The starting design was a 66-residue, three-helix minibinder, modelled against a large polyvalent protein-associated domain-containing protein from Pseudomonadota, or possibly one domain of it.

Target: MKGNELGRYKDIKELRLKAKLYALNFTGQKFSNIETGNEIAVAMSGVKHTIAGAGEDLIKTIPAIPELIKTAKLFEKKTDKHGDVNSLGVEIYQAKLNIAGKEKEIVMTVKHWKDGRRYYDHGYMK

Starting binder: DAQADIVRFFKEFLQDLFEADNLGLFEELAAVEPRLPLSPGYRRELRRSIREYRRKFAAAEARRRQ

Co-folded model of the target and the binder:
Amino acid sequence: MKGNELGRYKDIKELRLKAKLYALNFTGQKFSNIETGNEIAVAMSGVKHTIAGAGEDLIKTIPAIPELIKTAKLFEKKTDKHGDVNSLGVEIYQAKLNIAGKEKEIVMTVKHWKDGRRYYDHGYMK
Amino acid sequence: DAQADIVRFFKEFLQDLFEADNLGLFEELAAVEPRLPLSPGYRRELRRSIREYRRKFAAAEARRRQ
């Protein structure tokens, strides 16, 4: 990615709003992870979760979420410690992202539900 | 229902932009509505909401001129 996909902004508040606006292009869709064949849905709740704790560099990666899901490698599966009755656990994916010629590693958590659905939950930079 | 979630998010976003007094991003958000994968009923609902918020922005602007 080039790193300017969200455009210009005055402050981090405006950047967050632009990231949410961009995410409307892909929320409500599923993306197939190439390595595993797992279909992972992206809802705005997962995008908002990523934005809430993020610095500017992470927020600027929001446009790449579909590509990150497709190219990520499944690293780990964990159980849900607080036992949501509908949860099978959390899957940890890792992807490499090229941003203007520099490589960054993005970690994504995916919630896996008992009905078989997988949802993008949260992302962060390693 | 995925469409209901989109509608709820869109309406929340409209309110957020009105509270931030950000007419520019409001118009950008409004321009996204025709591209959303919505049934006709949900599309009419969002269009009504957009019109209501556009009136709210206009009313706020008119008050500032008094």

The binder's first two helices lay against a helical face of the target. From helix 1, F9 rested among target K20, L24, M44 and K48, E12 formed a salt bridge with K48, F13 covered target L17, K20 and L21, and the binder's own L17 met target L17. From helix 2, L25 leaned on target L17 and K18, E28 and L29 on L21, and V32 on L24.

Every structure and binding effect here was computed, not measured. Each step made mutations in the template, the best design up to that point.

## Step 1: Positions 9 and 12

F9→I/E12→R was predicted to be highly detrimental to binding, and gave no reliable pose. Isoleucine lacks the broad ring that F9 spread between target L24, M44 and the lysines, while arginine put a positive charge where E12 had paired with target K48. Either could have been responsible.

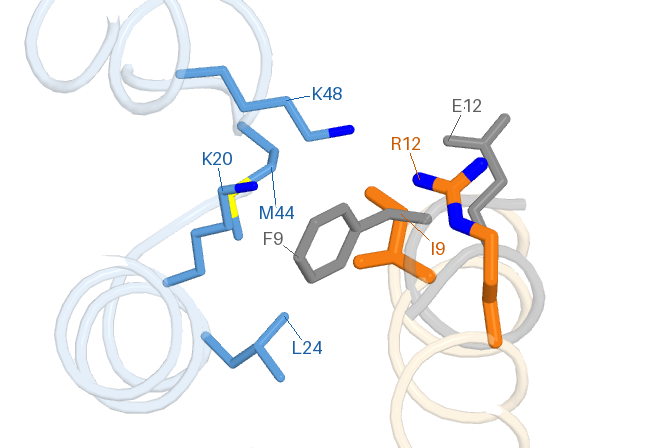
F9→I/E12→R by target K20, L24, M44 and K48, with old side chains gray, new ones orange and target residues blue. Dashes in these pictures mark polar contacts in a single prediction; the text counts only contacts that most of the models share.

## Step 2: Positions 16 and 62

Against the template, D16→E/A62→R came out better in the prediction, and both mutations were kept. D16 had only grazed target K20. Glutamate, one carbon longer, made a salt bridge with it and also lay against target L17. Position 62 in helix 3 had no lasting contact before or after, so E16 was the likelier contributor, though it was not tested alone.

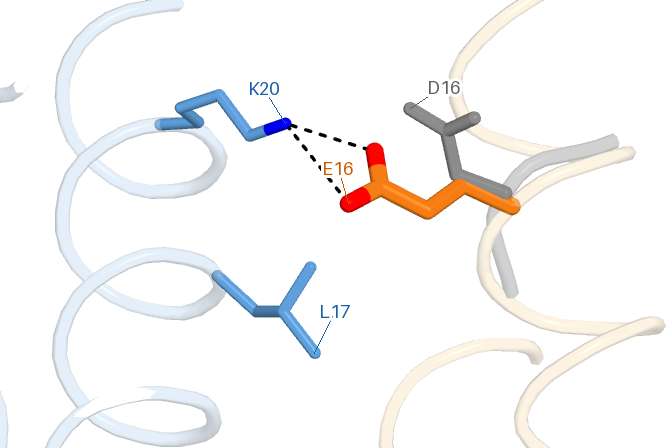
D16→E beside target L17 and K20.

## Step 3: Positions 13 and 29

For F13→I/L29→V, the computed change in binding was a large decrease. Both original residues had touched target L21, and the variant could not be placed with confidence. The replacements are smaller and branch close to the backbone, which may have reduced their reach and strained the helices.

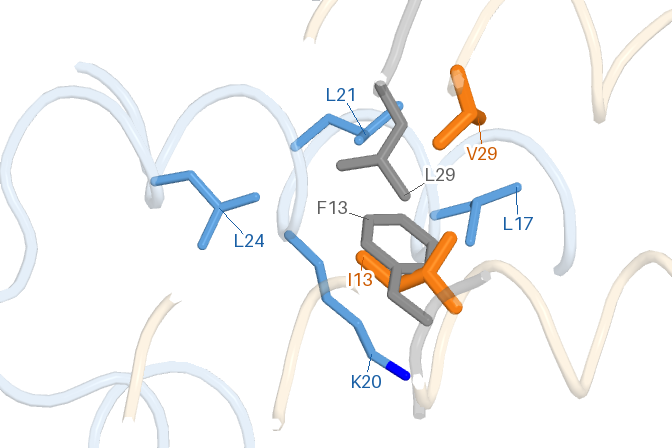
F13→I/L29→V with target L17, K20, L21 and L24.

## Step 4: Two phenylalanines

According to the prediction, F9→V/F13→I made the binder much worse at holding the target. V9 kept only target M44, and I13 only K20. Binder L25, E28 and V32 also lost their contacts with target L17, L21 and L24, respectively. E12's salt bridge to K48, which had faded in the template, returned, but apparently could not offset the thinner hydrophobic packing.

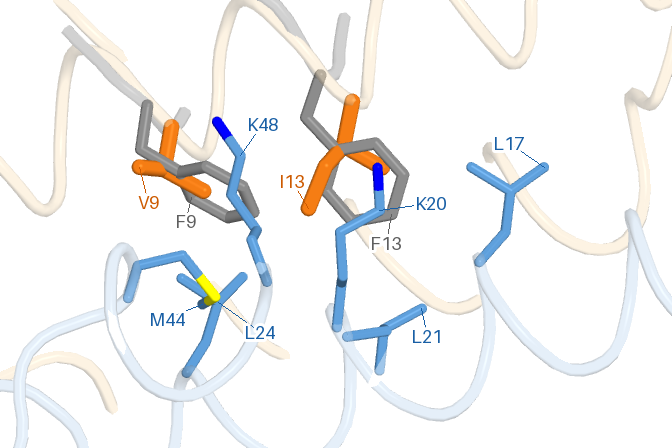
F9→V/F13→I with target L17, K20, L21, L24, M44 and K48.

## Step 5: Neighbors on helix 2

E28→K/L29→I seemed to hurt predicted binding badly, leaving no dependable pose. Both positions had rested on target L21. Lysine reversed a charge near a lysine-rich face, and isoleucine changed the shape of a hydrophobic contact, but the two effects could not be separated.

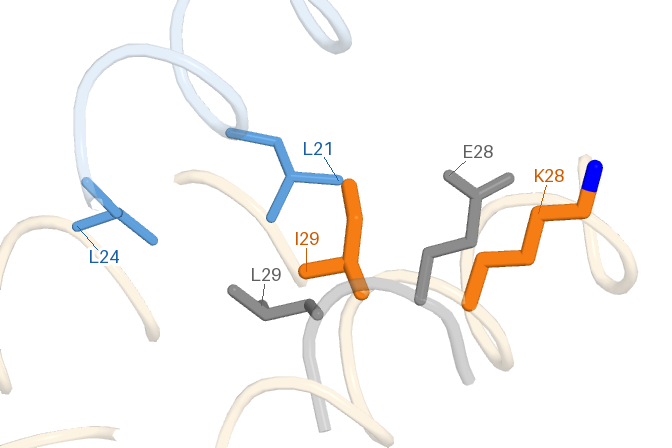
E28→K/L29→I near target L21 and L24.

## Step 6: Leucine and tryptophan

F9→L/F13→W was likely, by the calculation, to be far less favorable for binding than the template. No convincing complex emerged, although both positions stayed hydrophobic. Leucine may have underfilled the space by target L24 and M44, or tryptophan may have crowded target L17, K20 and L21.

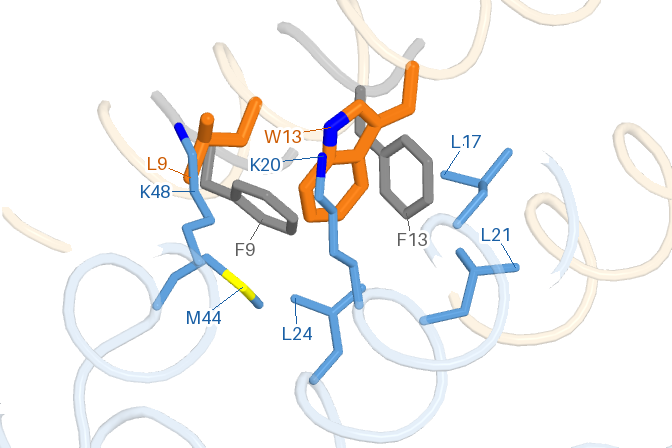
F9→L/F13→W among target L17, K20, L21, L24, M44 and K48.

## Step 7: Helix 2 and the following loop

Compared with the template, L25→E/L36→V was predicted to bind far worse, and its placement was uncertain. L25 had lain against target L17 and K18, whereas L36 only brushed L24. Glutamate might seem a good partner for K18, but burying its charge against a leucine could cost more than that pairing would return.

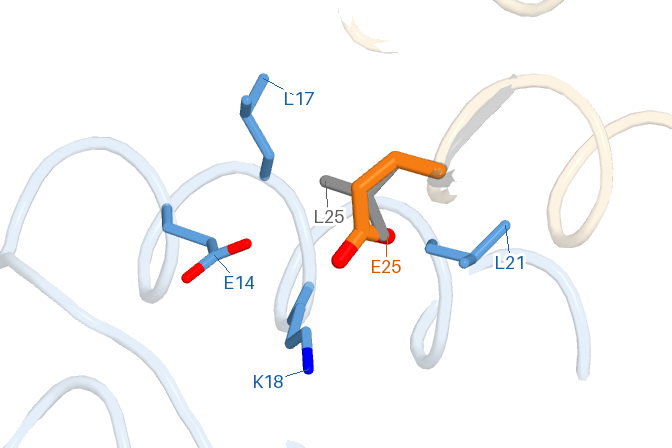
L25→E, laid onto the earlier design's pose, with target E14, L17, K18 and L21.

## Step 8: Positions 9 and 35

F9→Q/R35→T brought a steep drop in predicted binding, with no trustworthy pose. Glutamine put a polar amide into F9's largely nonpolar seat. Threonine was probably too short to keep the hydrogen bond that R35, at the end of helix 2, had made to target N25.

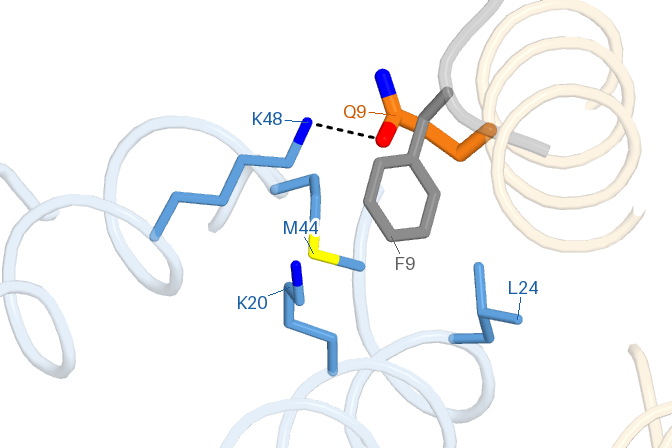
F9→Q with target K20, L24, M44 and K48.

## Step 9: Two methionines

The model had E28→M/L36→M making the binder worse at holding the target. M28 still rested on target L21, M36 still skimmed L24, and binder E12 regained its salt bridge to K48. These contacts did not explain the decline.

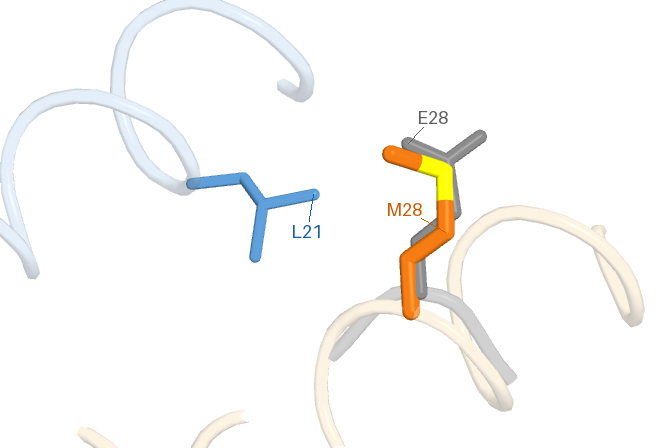
E28→M beside target L21.

## Step 10: Asparagine and lysine

F9→N/E12→K appeared to do great harm to predicted binding. N9 retained only target M44, and K12 brought a like charge close to K48, which E12 had lightly touched. The rest of the interface shifted too. Binder F13 lost target L17 and gained L24, while E16 lost both L17 and its salt bridge to K20. New contacts from binder A2 to target G28 and binder E28 to target K18 did not appear to compensate.

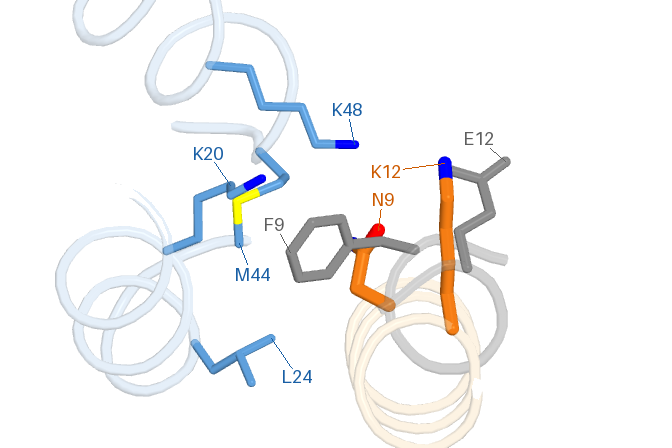
F9→N/E12→K with target K20, L24, M44 and K48.

## Step 11: A glutamine on each helix

F9→Q/L25→Q was expected to be strongly detrimental to binding, and the model found no settled arrangement. F9 had covered the area around target L24 and M44, and L25 the area around L17 and K18. Polar amides at both positions probably left little to hold either end of the hydrophobic patch.

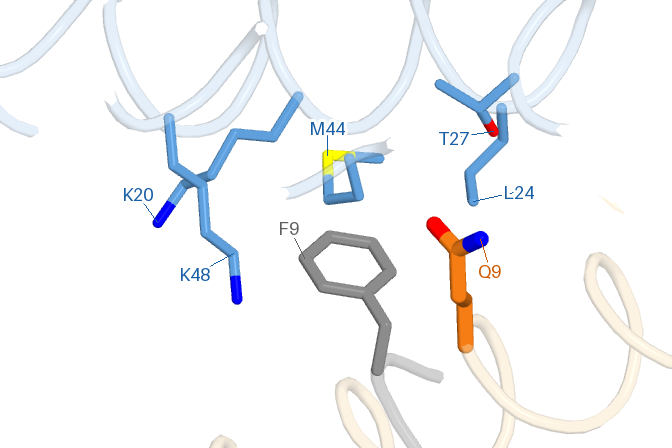
F9→Q near target K20, L24, T27, M44 and K48.

## Step 12: Adjacent glutamines

Set against the template, E28→Q/L29→Q fared far worse in the prediction, without a credible pose. Q28 kept glutamate's shape but dropped its charge, while Q29 offered target L21 a polar group in place of leucine. The latter was the larger chemical change, though the pair could not show which mattered.

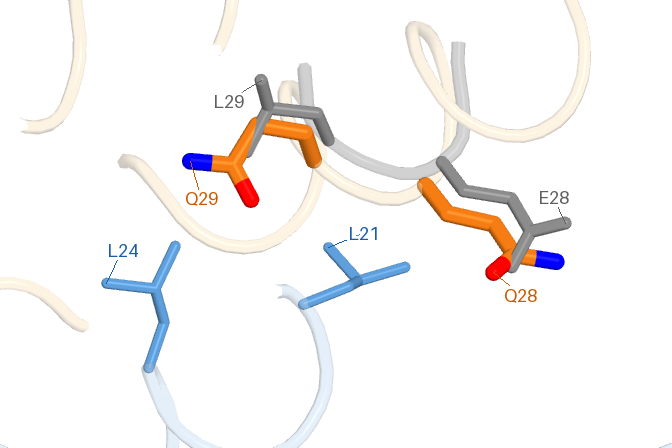
E28→Q/L29→Q by target L21 and L24.

## Step 13: Positions 5 and 13

With D5→E/F13→L, predicted binding increased, and this became the template. D5 had made no regular contact, whereas E5 just reached target A43, M44 and S45. L13 kept K20 but gave up the ring's contacts with target L17 and L21. Binder E12 paired with K48 again, while L25 lost target L17 and E28 loosened from L21.

These mixed changes did not clearly account for the gain, but position 13 evidently did not need a ring. Leucine may have fitted more comfortably than bulky tryptophan or isoleucine, which branches nearer the backbone.

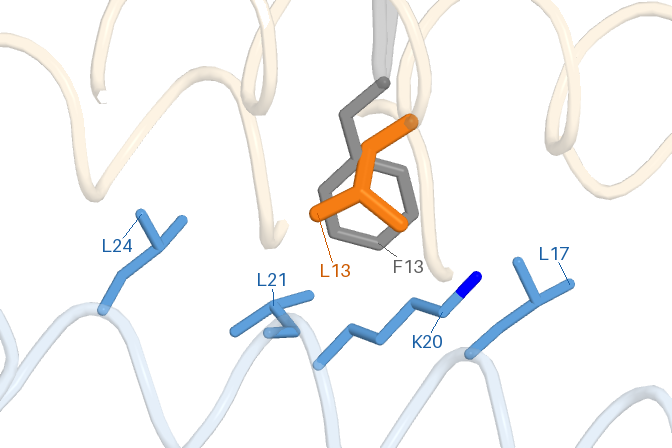
F13→L with target L17, K20, L21 and L24.

## Step 14: Positions 2 and 53

The prediction was that A2→V/Y53→F made the binder better at holding the target, so both were carried forward. A2 had no consistent contact, but valine settled onto target G28, a strand residue whose lack of a side chain leaves room for close approach. Position 53 in helix 3 had no stable contact in either form. V2 offered the more direct explanation, though F53 could have helped through the binder's fold.

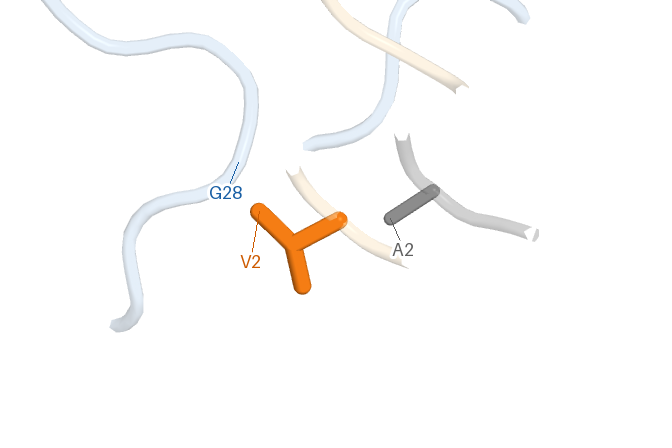
A2→V beside target G28.

## Step 15: Two isoleucines

E12→I/E28→I seemed to weaken modelled binding greatly. I12 only grazed target K48, losing the salt bridge, while I28 pressed more fully on L21 than glutamate had. Binder L13, which by now touched target L21 in the template, traded it for L24. Removing two acids opposite a lysine-rich surface may have outweighed the added hydrophobic contact.

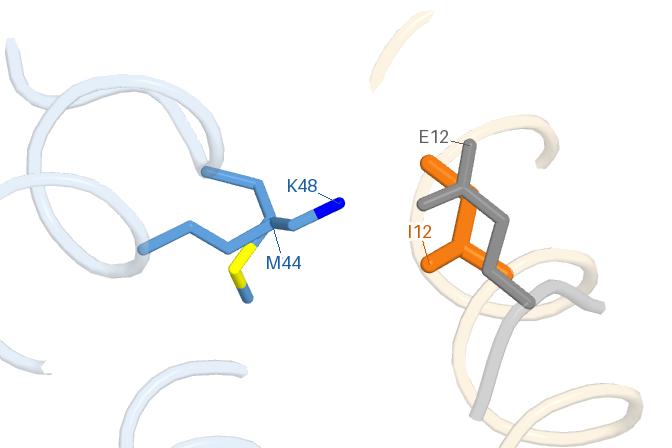
E12→I near target M44 and K48.

## Step 16: Positions 12 and 26

E12→D/F26→M was likely neutral for predicted binding, and the template was left unchanged. The shorter aspartate lost the salt bridge to target K48, and position 26 had no persistent target contact either way. That bridge therefore looked dispensable, at least with a negative charge still nearby, and its loss alone was a poor explanation for the previous step.

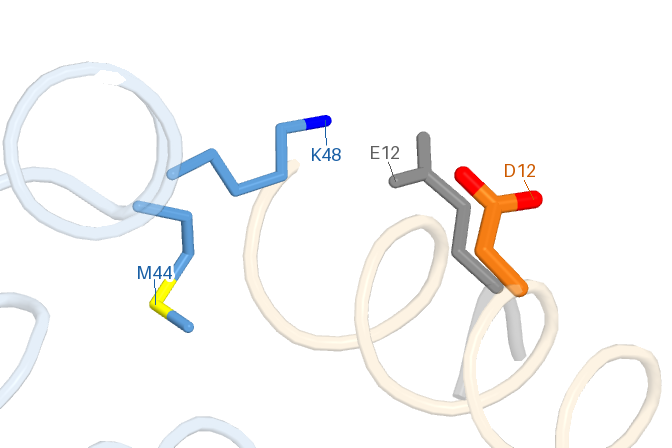
E12→D with target M44 and K48.

## Step 17: Two leucines

Relative to the template, L17→D/L25→A was computed to bind far worse, with no well-defined pose. Binder L17 had met target L17, and L25 now spanned target L17, K18 and L21. Aspartate brought a charge to this nonpolar patch and alanine removed most of a side chain, probably undoing the cover around target L17.

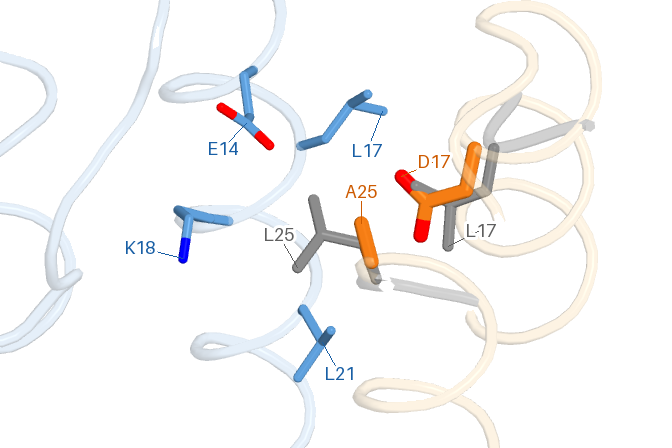
L17→D/L25→A, laid onto the earlier design's pose, with target E14, L17, K18 and L21.

## The resulting design

The best design came from step 14 and carried A2→V/D5→E/F13→L/D16→E/Y53→F/A62→R. It was predicted to bind far better than the start, with a confidently modelled interface.

Final binder: DVQAEIVRFFKELLQELFEADNLGLFEELAAVEPRLPLSPGYRRELRRSIREFRRKFAAAERRRRQ

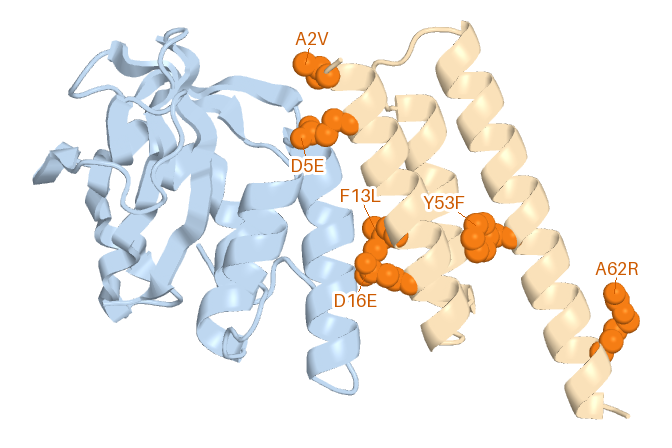
The whole final complex, with the target pale blue, the binder pale orange and side chains that differ from the start as orange spheres.

## What this target wants

Mutations came in pairs, so individual preferences remain inferences. The predictions favored continuous hydrophobic cover over target L17, L21, L24 and M44, including the carbon chains of K18 and K20. On the binder, that meant phenylalanine at 9, supported by F10 on target L24, and leucines at 13, 17, 25 and 29. Every variant that replaced F9, L17, L25 or L29 fared far worse.

Around that core, the predictions favored a glutamate at 16 to reach target K20, an acid of either length at 12 near K48, and a small hydrophobic residue such as valine at 2 against G28. Binder N22 added a hydrogen bond to target E14. Glutamate at 5 accompanied a gain, and no variant replacing binder E28 matched its template. The models argued against polar or undersized side chains in the core, isoleucine or tryptophan at 13, and positive charges facing the target's lysines.